Designing a nanobody against an actinomycete phosphotyrosine phosphatase domain

The target, a phosphotyrosine protein phosphatase I domain-containing protein from Actinomycetes: MSPEHQKPSVLFVCSTNSGKSQMAAGLMRKEAGGRIDVHSGGTHPGTEVNEQSARSLREVGADMSGERPKPIDPGLLCSVDRVVILGQNAQLDPPEGVRVERWETDEPSQRGIEGEERMRLIRDDIAARVRALAEELTGGES

The starting nanobody: DVQLQASGGGSVQAGGSLRLSCVASQNLSDIAGMGWYRQVPGSQRERVALISNYRIKYAGSVEGRFTISRDNAKNSIYLQMNNLKPEDSAVYYCRAYTYNQYWGQGTQVTVSS

Predicted structure:
């Protein structure tokens, strides 16, 4: 078997797959390049990506503009190396043998921060977590 | 719902081979992933092998000895088990990875030294 088929893989999940999970995926694609196989999905997918989220990613050189919200693919759910659930509202029951973690990201609106500033703070929180996970999945290699 | 029928278990001596089969009642092209699990009395089921539209994965303890495969025309997956060891003795189960958590009936594998 070719070694390239053992590239680490991650599935980012939120409820609508329009904001946080798309941002995490876009930030991971930027952070890892082709070294990590990156996916996302929603438990209750929306119709289109969140434009504030997309704008906030472009500010840091990441991209989600070609993405659409989509349901979780069961084949990915059972086979990726890591599942990351963003937020408290997504309910997911992955099979045994799948490593799952939940990120409780910042919510700046609870302290009166709204609009683009709110989204940038959420993005930056996710970006820090993405960097840590990328290091873990690749063993810190660059 | 998906119904699963596992078969092919039996008794072999260490170093021997067995081939397990699992037949699904639903078209396999509609099932994104399937896997084999095993269980020894008093333990939790452990995943042994998985095949999906994206990849094949094995438990470290069986890698290089076991091979999972699927045949969509026969709605079946297989587990070829070579160089069997006494610690491979267990009830083996197959599972479909859909939104259902359905398990097939187990098939006993016994490896004697």
């Amino acid at each position: 078997m070719s070694p390239e088929h053992q590239k680490p893989s991650v599935l980012f999940v939120c409820s609508t797959n329009s904001g946080k999970s798309q941002m995490a995926a876009g930030l991971m694609r930027k952070e890892a390049g082709g070294r990590i196989d990156v996916h996302s999905g929603g438990t209750h997918p929306g119709t289109e990506v969140n434009e504030q989220s997309a704008r906030s990613l472009r500010e840091v050189g990441a991209d989600m503009s070609g993405e659409r919200p989509k349901p979780i693919d069961p084949g990915l759910l059972c086979s990726v190396d890591r599942v990351v659930i963003l937020g408290q509202n997504a309910q997911l029951d992955p099979p045994e043998g799948v490593r799952v973690e939940r990120w409780e990201t910042d919510e700046p609106s609870q302290r009166g921060i709204e609009g683009e500033e709110r989204m940038r703070l959420i993005r930056d929180d996710i970006a820090a977590r993405v960097r840590a996970l990328a290091e873990e999945l690749t063993g810190g290699e660059s | 719902d998906v119904q699963l029928q596992a078969s092919g278990g039996g008794s072999v001596q260490a170093g021997g081979s067995l081939r397990l089969s699992c037949v699904a009642s639903q078209n396999l092209s509609d099932i994104a992933g399937m896997g084999w699990y095993r269980q020894v009395p008093g333990s939790q089921r452990e995943r042994v092998a998985l095949i999906s539209n994206y990849r094949i994965k094995y438990a470290g303890s069986v890698e290089g000895r076991f091979t999972i495969s699927r045949d969509n025309a026969k709605n079946s997956i297989y587990l070829q088990m070579n160089n069997l060891k006494p610690e491979d003795s267990a009830v083996y189960y197959c599972r479909a990875y859909t939104y259902n958590q359905y398990w097939g009936q187990g098939t006993q594998v016994t490896v004697s030294s």

The site centers on a short target helix, Pro74 to Ser79, with a nearby loop carrying Pro95 and Glu96 and strands carrying Ser9 and Asp37. The nanobody meets it with its three variable loops (CDR1, CDR2 and CDR3) and part of its framework. Residues are numbered sequentially along each chain, not by an antibody scheme.

Every structure and outcome here is a computer model's forecast, not a laboratory measurement. Each step is compared with the working design, the best so far, and substitutions always belong to the binder.

Step 1. Tyr97 in CDR3 rests against the target's Cys78 and Pro95. What follows from changing tyrosine 97 to alanine? Prediction: The substitution is expected to hurt badly and is set aside. The model can no longer place the binder reliably, probably because a methyl group cannot cover the nonpolar surface that the ring did.

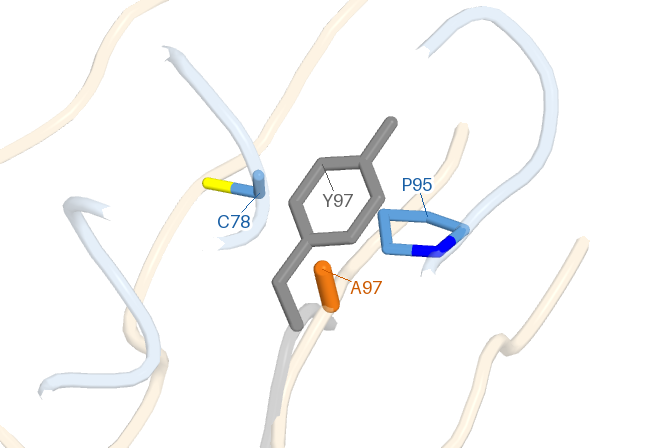
Tyrosine 97 to alanine, with the old side chain in gray, the new one in orange and the target's Cys78 and Pro95 in blue. In every panel, a dashed line is a polar contact in that particular model; the text goes by what most predictions agree on, which may be fewer bonds.

Step 2. Tyr54 in CDR2 hydrogen-bonds to the target's Asp73 and lies against Asp73, Gly75 and Leu76. How does tyrosine 54 to leucine fare? Prediction: It is predicted to diminish binding sharply, leaving no dependable pose, so tyrosine stays. Leucine is hydrophobic but offers neither a flat face nor a hydroxyl, and either loss could matter.

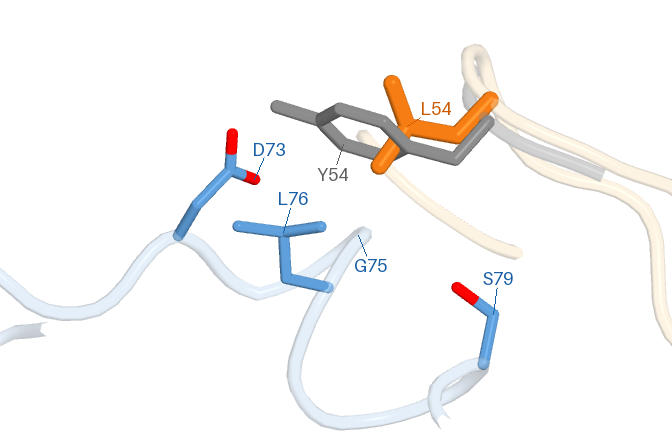
Tyrosine 54 to leucine, overlaid on the earlier pose, with the target's Asp73, Gly75, Leu76 and Ser79.

Step 3. Leu50 in CDR2 touches Cys78 and Ser79 on the target helix. What is the effect of leucine 50 to phenylalanine? Prediction: This is predicted to be harmful and is dropped. The binder's placement becomes uncertain, perhaps because a broad, rigid ring fits poorly against the helix.

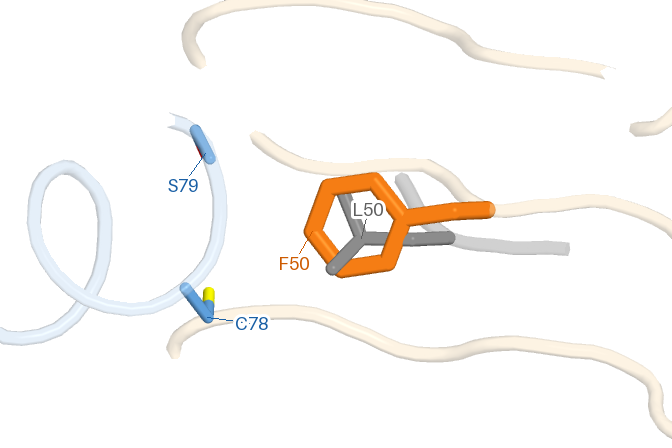
Leucine 50 to phenylalanine beside the target's Cys78 and Ser79.

Step 4. Return to the binder's Tyr97, against the target's Cys78 and Pro95. What about tyrosine 97 to histidine? Prediction: The substitution is predicted to be tolerated, but brings no clear gain and is not kept. Histidine retains both contacts, suggesting that a smaller polar ring can serve here. Elsewhere, the binder's Arg55 shifts its hydrogen bond from the target's Ser9 to Ser79.

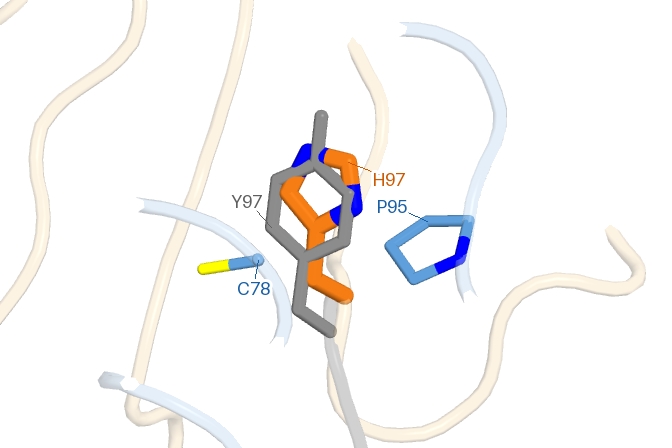
Tyrosine 97 to histidine beside the target's Cys78 and Pro95.

Step 5. Arg55 in CDR2 forms a salt bridge with the target's Asp37, hydrogen-bonds to Ser9 and touches Ser79, while Thr98 in CDR3 only grazes the target's Pro74. What happens with arginine 55 to tyrosine and threonine 98 to leucine together? Prediction: The pair is predicted to boost binding, and both enter the working design. Tyr55 lies against the target's Ser9, Ser79 and Val80 and hydrogen-bonds to Asp37 and His39, whereas Leu98 still only brushes Pro74. A ring with a polar tip plausibly suits this mixed surface, but neither substitution is tested alone, so the credit cannot be divided.

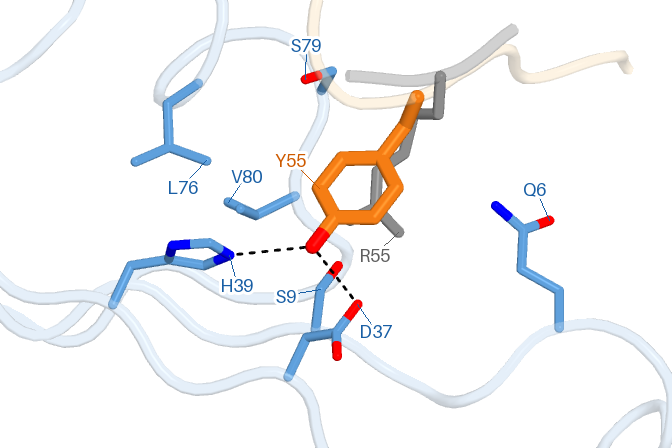
Arginine 55 to tyrosine among the target's Ser9, Asp37, His39, Ser79 and Val80.

Step 6. In the working design, the binder's Tyr97 now hydrogen-bonds to the backbone of the target's Asp93 as well as touching Cys78 and Pro95. How does tyrosine 97 to phenylalanine compare? Prediction: It is predicted to be severely damaging, with no settled pose, and is discarded. Only the hydroxyl is removed. Since histidine was tolerated earlier, this position seems to need a ring that can also hydrogen-bond.

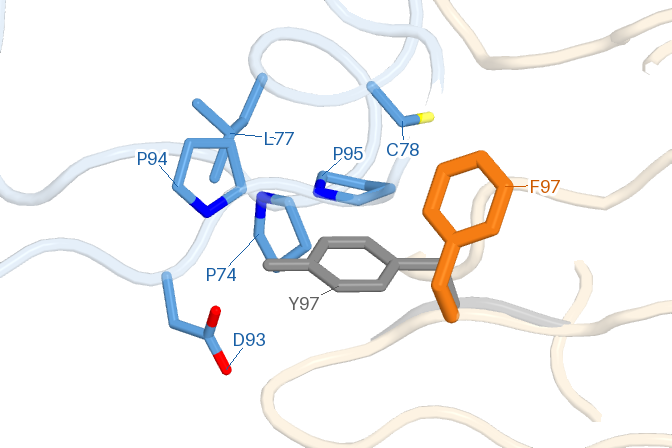
Tyrosine 97 to phenylalanine, overlaid on the earlier pose, with the target's Cys78, Asp93 and Pro95.

Step 7. The binder's Tyr55 covers the target's Ser9, Ser79 and Val80 and bonds to Asp37 and His39. What does tyrosine 55 to aspartate do? Prediction: Expect it to hurt greatly; tyrosine remains. No reliable complex emerges. Aspartate is probably too short to span this patch, and it brings negative charge toward the target's Asp37.

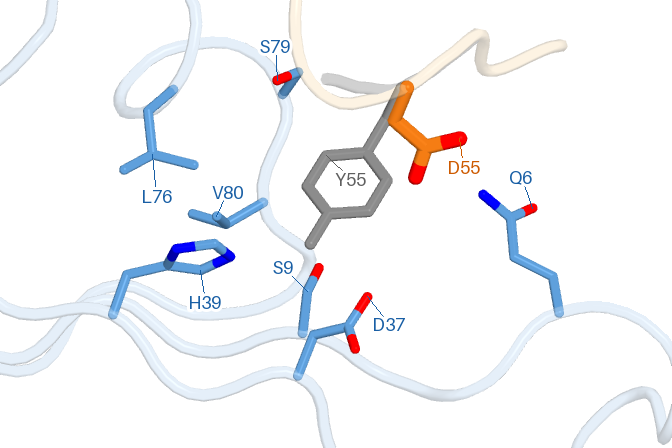
Aspartate replacing tyrosine 55, overlaid on the earlier pose, with the target's Ser9, Asp37, His39 and Val80.

Step 8. Starting from those same contacts, what comes of tyrosine 55 to tryptophan? Prediction: A steep fall in binding is predicted, and the variant, which the model cannot position with confidence, is dropped. The larger ring may crowd the site, and it lacks a hydroxyl to offer the target's Asp37 and His39.

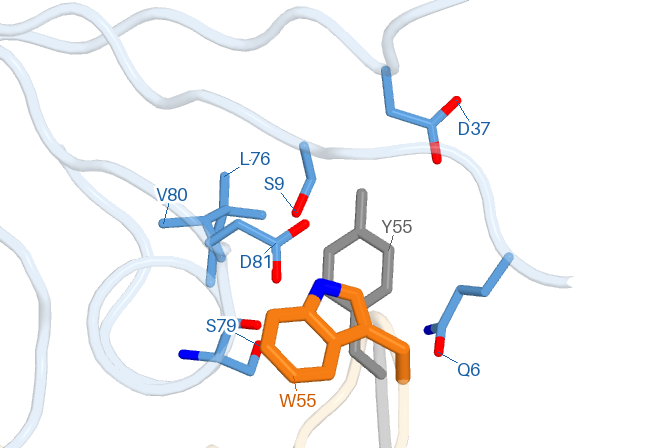
Tyrosine 55 to tryptophan, overlaid on the earlier pose, with the target's Ser9, Asp37, Ser79 and Val80.

Step 9. The binder's Tyr97 still touches the target's Cys78 and Pro95 and bonds to the Asp93 backbone. Where does tyrosine 97 to arginine lead? Prediction: This is predicted to be very harmful and goes no further. The pose is again unresolved. Arginine can donate hydrogen bonds, but its flexible, charged chain is probably a poor stand-in for a ring on this nonpolar surface.

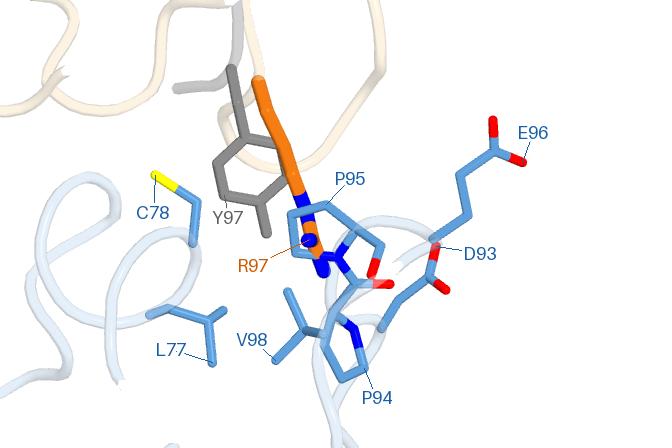
Tyrosine 97 to arginine, overlaid on the earlier pose, with the target's Cys78, Asp93 and Pro95.

Step 10. Gly33 in CDR1 skims the target's Cys78, and Gln101 in CDR3 skims its Pro95. What results from glycine 33 to asparagine combined with glutamine 101 to tyrosine? Prediction: Together they are expected to hurt considerably, and neither is kept. Both add bulk, so crowding is possible, but without a trustworthy pose or separate tests the blame cannot be assigned.

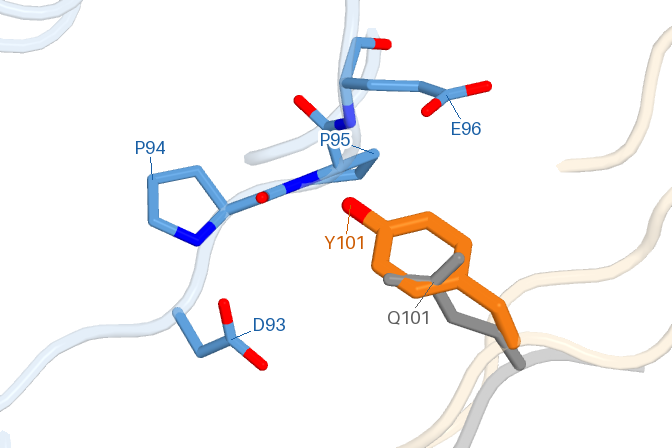
Glutamine 101 to tyrosine, overlaid on the earlier pose, with the target's Asp93, Pro94, Pro95 and Glu96.

Step 11. The binder's Leu50 still sits against the target's Cys78 and Ser79. How does leucine 50 to methionine turn out? Prediction: It is predicted to be advantageous and joins the working design. Met50 touches the same two residues, and the framework's Arg45 gains a salt bridge with the target's Glu96. A slender, flexible chain may settle against the helix more easily than leucine or phenylalanine, though the local contacts alone do not explain the gain.

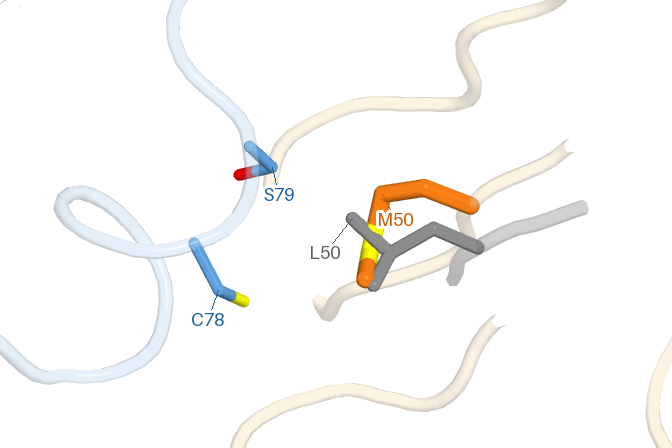
Leucine 50 to methionine beside the target's Cys78 and Ser79.

Step 12. The binder's Tyr54 retains its hydrogen bond to the target's Asp73 and its contacts with Asp73, Gly75 and Leu76. What does tyrosine 54 to leucine do in the current design? Prediction: Again it is predicted to diminish binding, less drastically than before, and tyrosine stays. Leucine reaches Gly75 and Leu76 but loses Asp73, and the binder's Ser52 loses a hydrogen bond to the Gly75 backbone. Tyrosine's reach and polar tip likely help anchor CDR2.

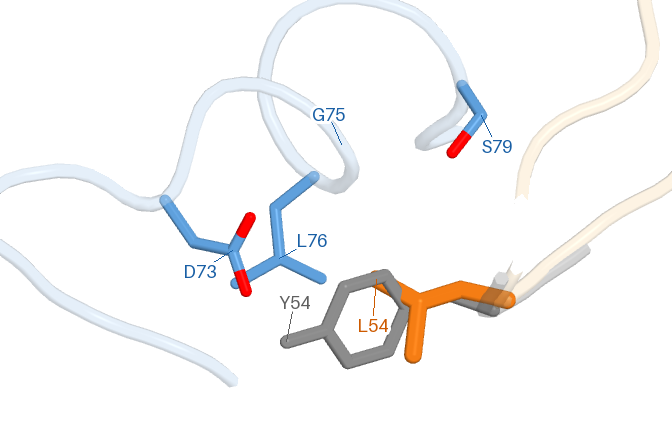
Tyrosine 54 to leucine with the target's Asp73, Gly75, Leu76 and Ser79.

Step 13. Arg95 in CDR3, initially against the target's Pro95, now forms a salt bridge with the target's Glu96. What is the consequence of arginine 95 to tyrosine? Prediction: A large boost in binding is predicted, and the substitution is carried forward. Tyr95 itself makes only glancing contact with the target's Pro95 and Glu96. However, the binder's Gln101 gains a hydrogen bond to the Glu96 backbone, and its Trp103 comes to rest on Glu96. The benefit may be indirect, with the ring letting its neighbors sit closer to the target loop.

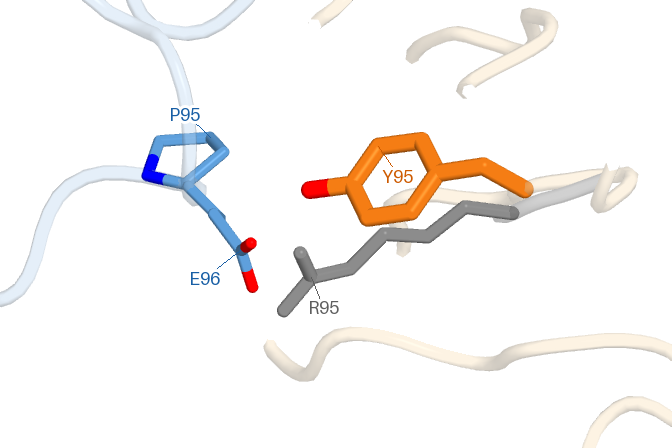
Arginine 95 to tyrosine near the target's Pro95 and Glu96.

Step 14. Ala32 in CDR1 touches the target's Pro74. How does alanine 32 to glycine affect things? Prediction: It is predicted to be harmless but no real improvement, so alanine remains. Glycine lies only loosely near the target's Pro74, Gly75 and Cys78. The binder's Tyr95 gains contact with the target's Pro95, while its Trp103 leaves Glu96. The methyl group apparently contributes little.

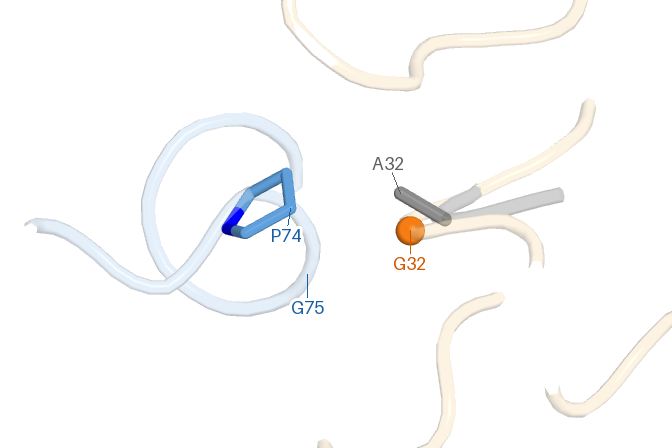
Alanine 32 to glycine near the target's Pro74 and Gly75.

Step 15. The binder's Gln101 now touches the target's Pro95 and hydrogen-bonds to the Glu96 backbone. What happens on changing glutamine 101 to histidine? Prediction: This is expected to help, and the working design adopts it. His101 lies against the target's Asp93, hydrogen-bonding to both its side chain and its backbone, a role that plausibly suits a compact polar ring. The binder's Met50 and Tyr95 gain contact with the target's Pro95 and its Lys57 with Ser79, although its Trp103 loses Glu96.

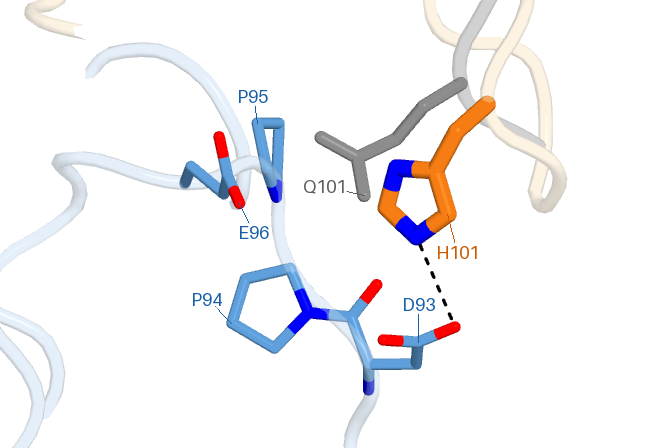
Glutamine 101 to histidine with the target's Asp93, Pro94, Pro95 and Glu96.

Step 16. Lys57 in CDR2 touches the target's Ser79 and forms a salt bridge with its Asp81. What follows from lysine 57 to glycine? Prediction: The substitution is predicted to be highly damaging and is rejected. Glycine makes no lasting contact with the target, and the binder's Met50 loses the target's Pro95. The missing charge pair is a likely cause, though extra backbone flexibility could contribute.

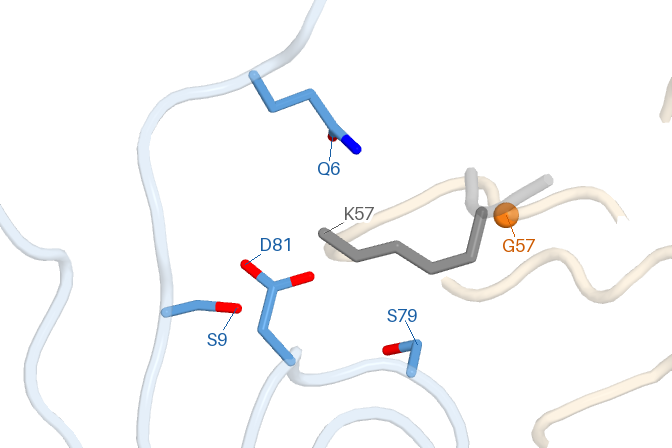
Lysine 57 to glycine with the target's Gln6, Ser9, Ser79 and Asp81.

The best design is the one from step 15, carrying Met50, Tyr55, Tyr95, Leu98 and His101. Its interface is modelled with confidence, and it is predicted to bind far better than the starting nanobody.

Its sequence: DVQLQASGGGSVQAGGSLRLSCVASQNLSDIAGMGWYRQVPGSQRERVAMISNYYIKYAGSVEGRFTISRDNAKNSIYLQMNNLKPEDSAVYYCYAYLYNHYWGQGTQVTVSS

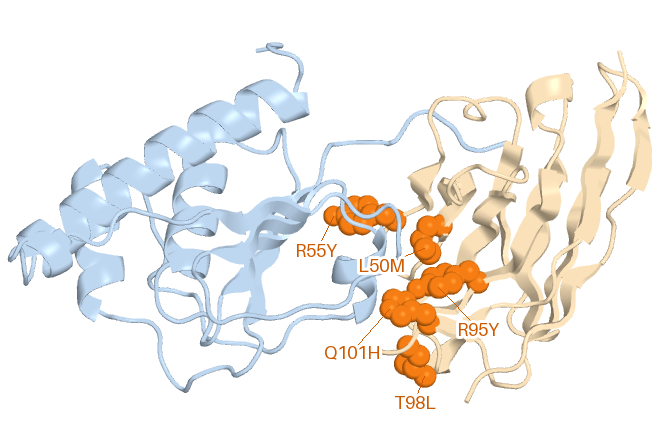
The whole final complex, with the target in pale blue, the binder in pale orange and the side chains that differ from the start as orange spheres.

For this target, the predictions favor rings with polar groups at the main binder positions. Position 97 needs one that covers the target's Cys78 and Pro95 and can hydrogen-bond: tyrosine, with histidine tolerated in the starting design. Tyrosine is favored at 54, reaching the target's Asp73, and at 55, reaching its Asp37 and His39, although Tyr55 arrived together with Leu98. Histidine at 101 suits the target's Asp93.

Around these, the predictions favor flexible methionine at binder position 50, lysine at 57 opposite the target's Asp81, and tyrosine over arginine at 95, even at the cost of a salt bridge. Position 32 accepts alanine or glycine. They argue against alanine, phenylalanine or arginine at 97, leucine at 54, aspartate or tryptophan at 55, phenylalanine at 50, glycine at 57, and the combination of Asn33 with Tyr101.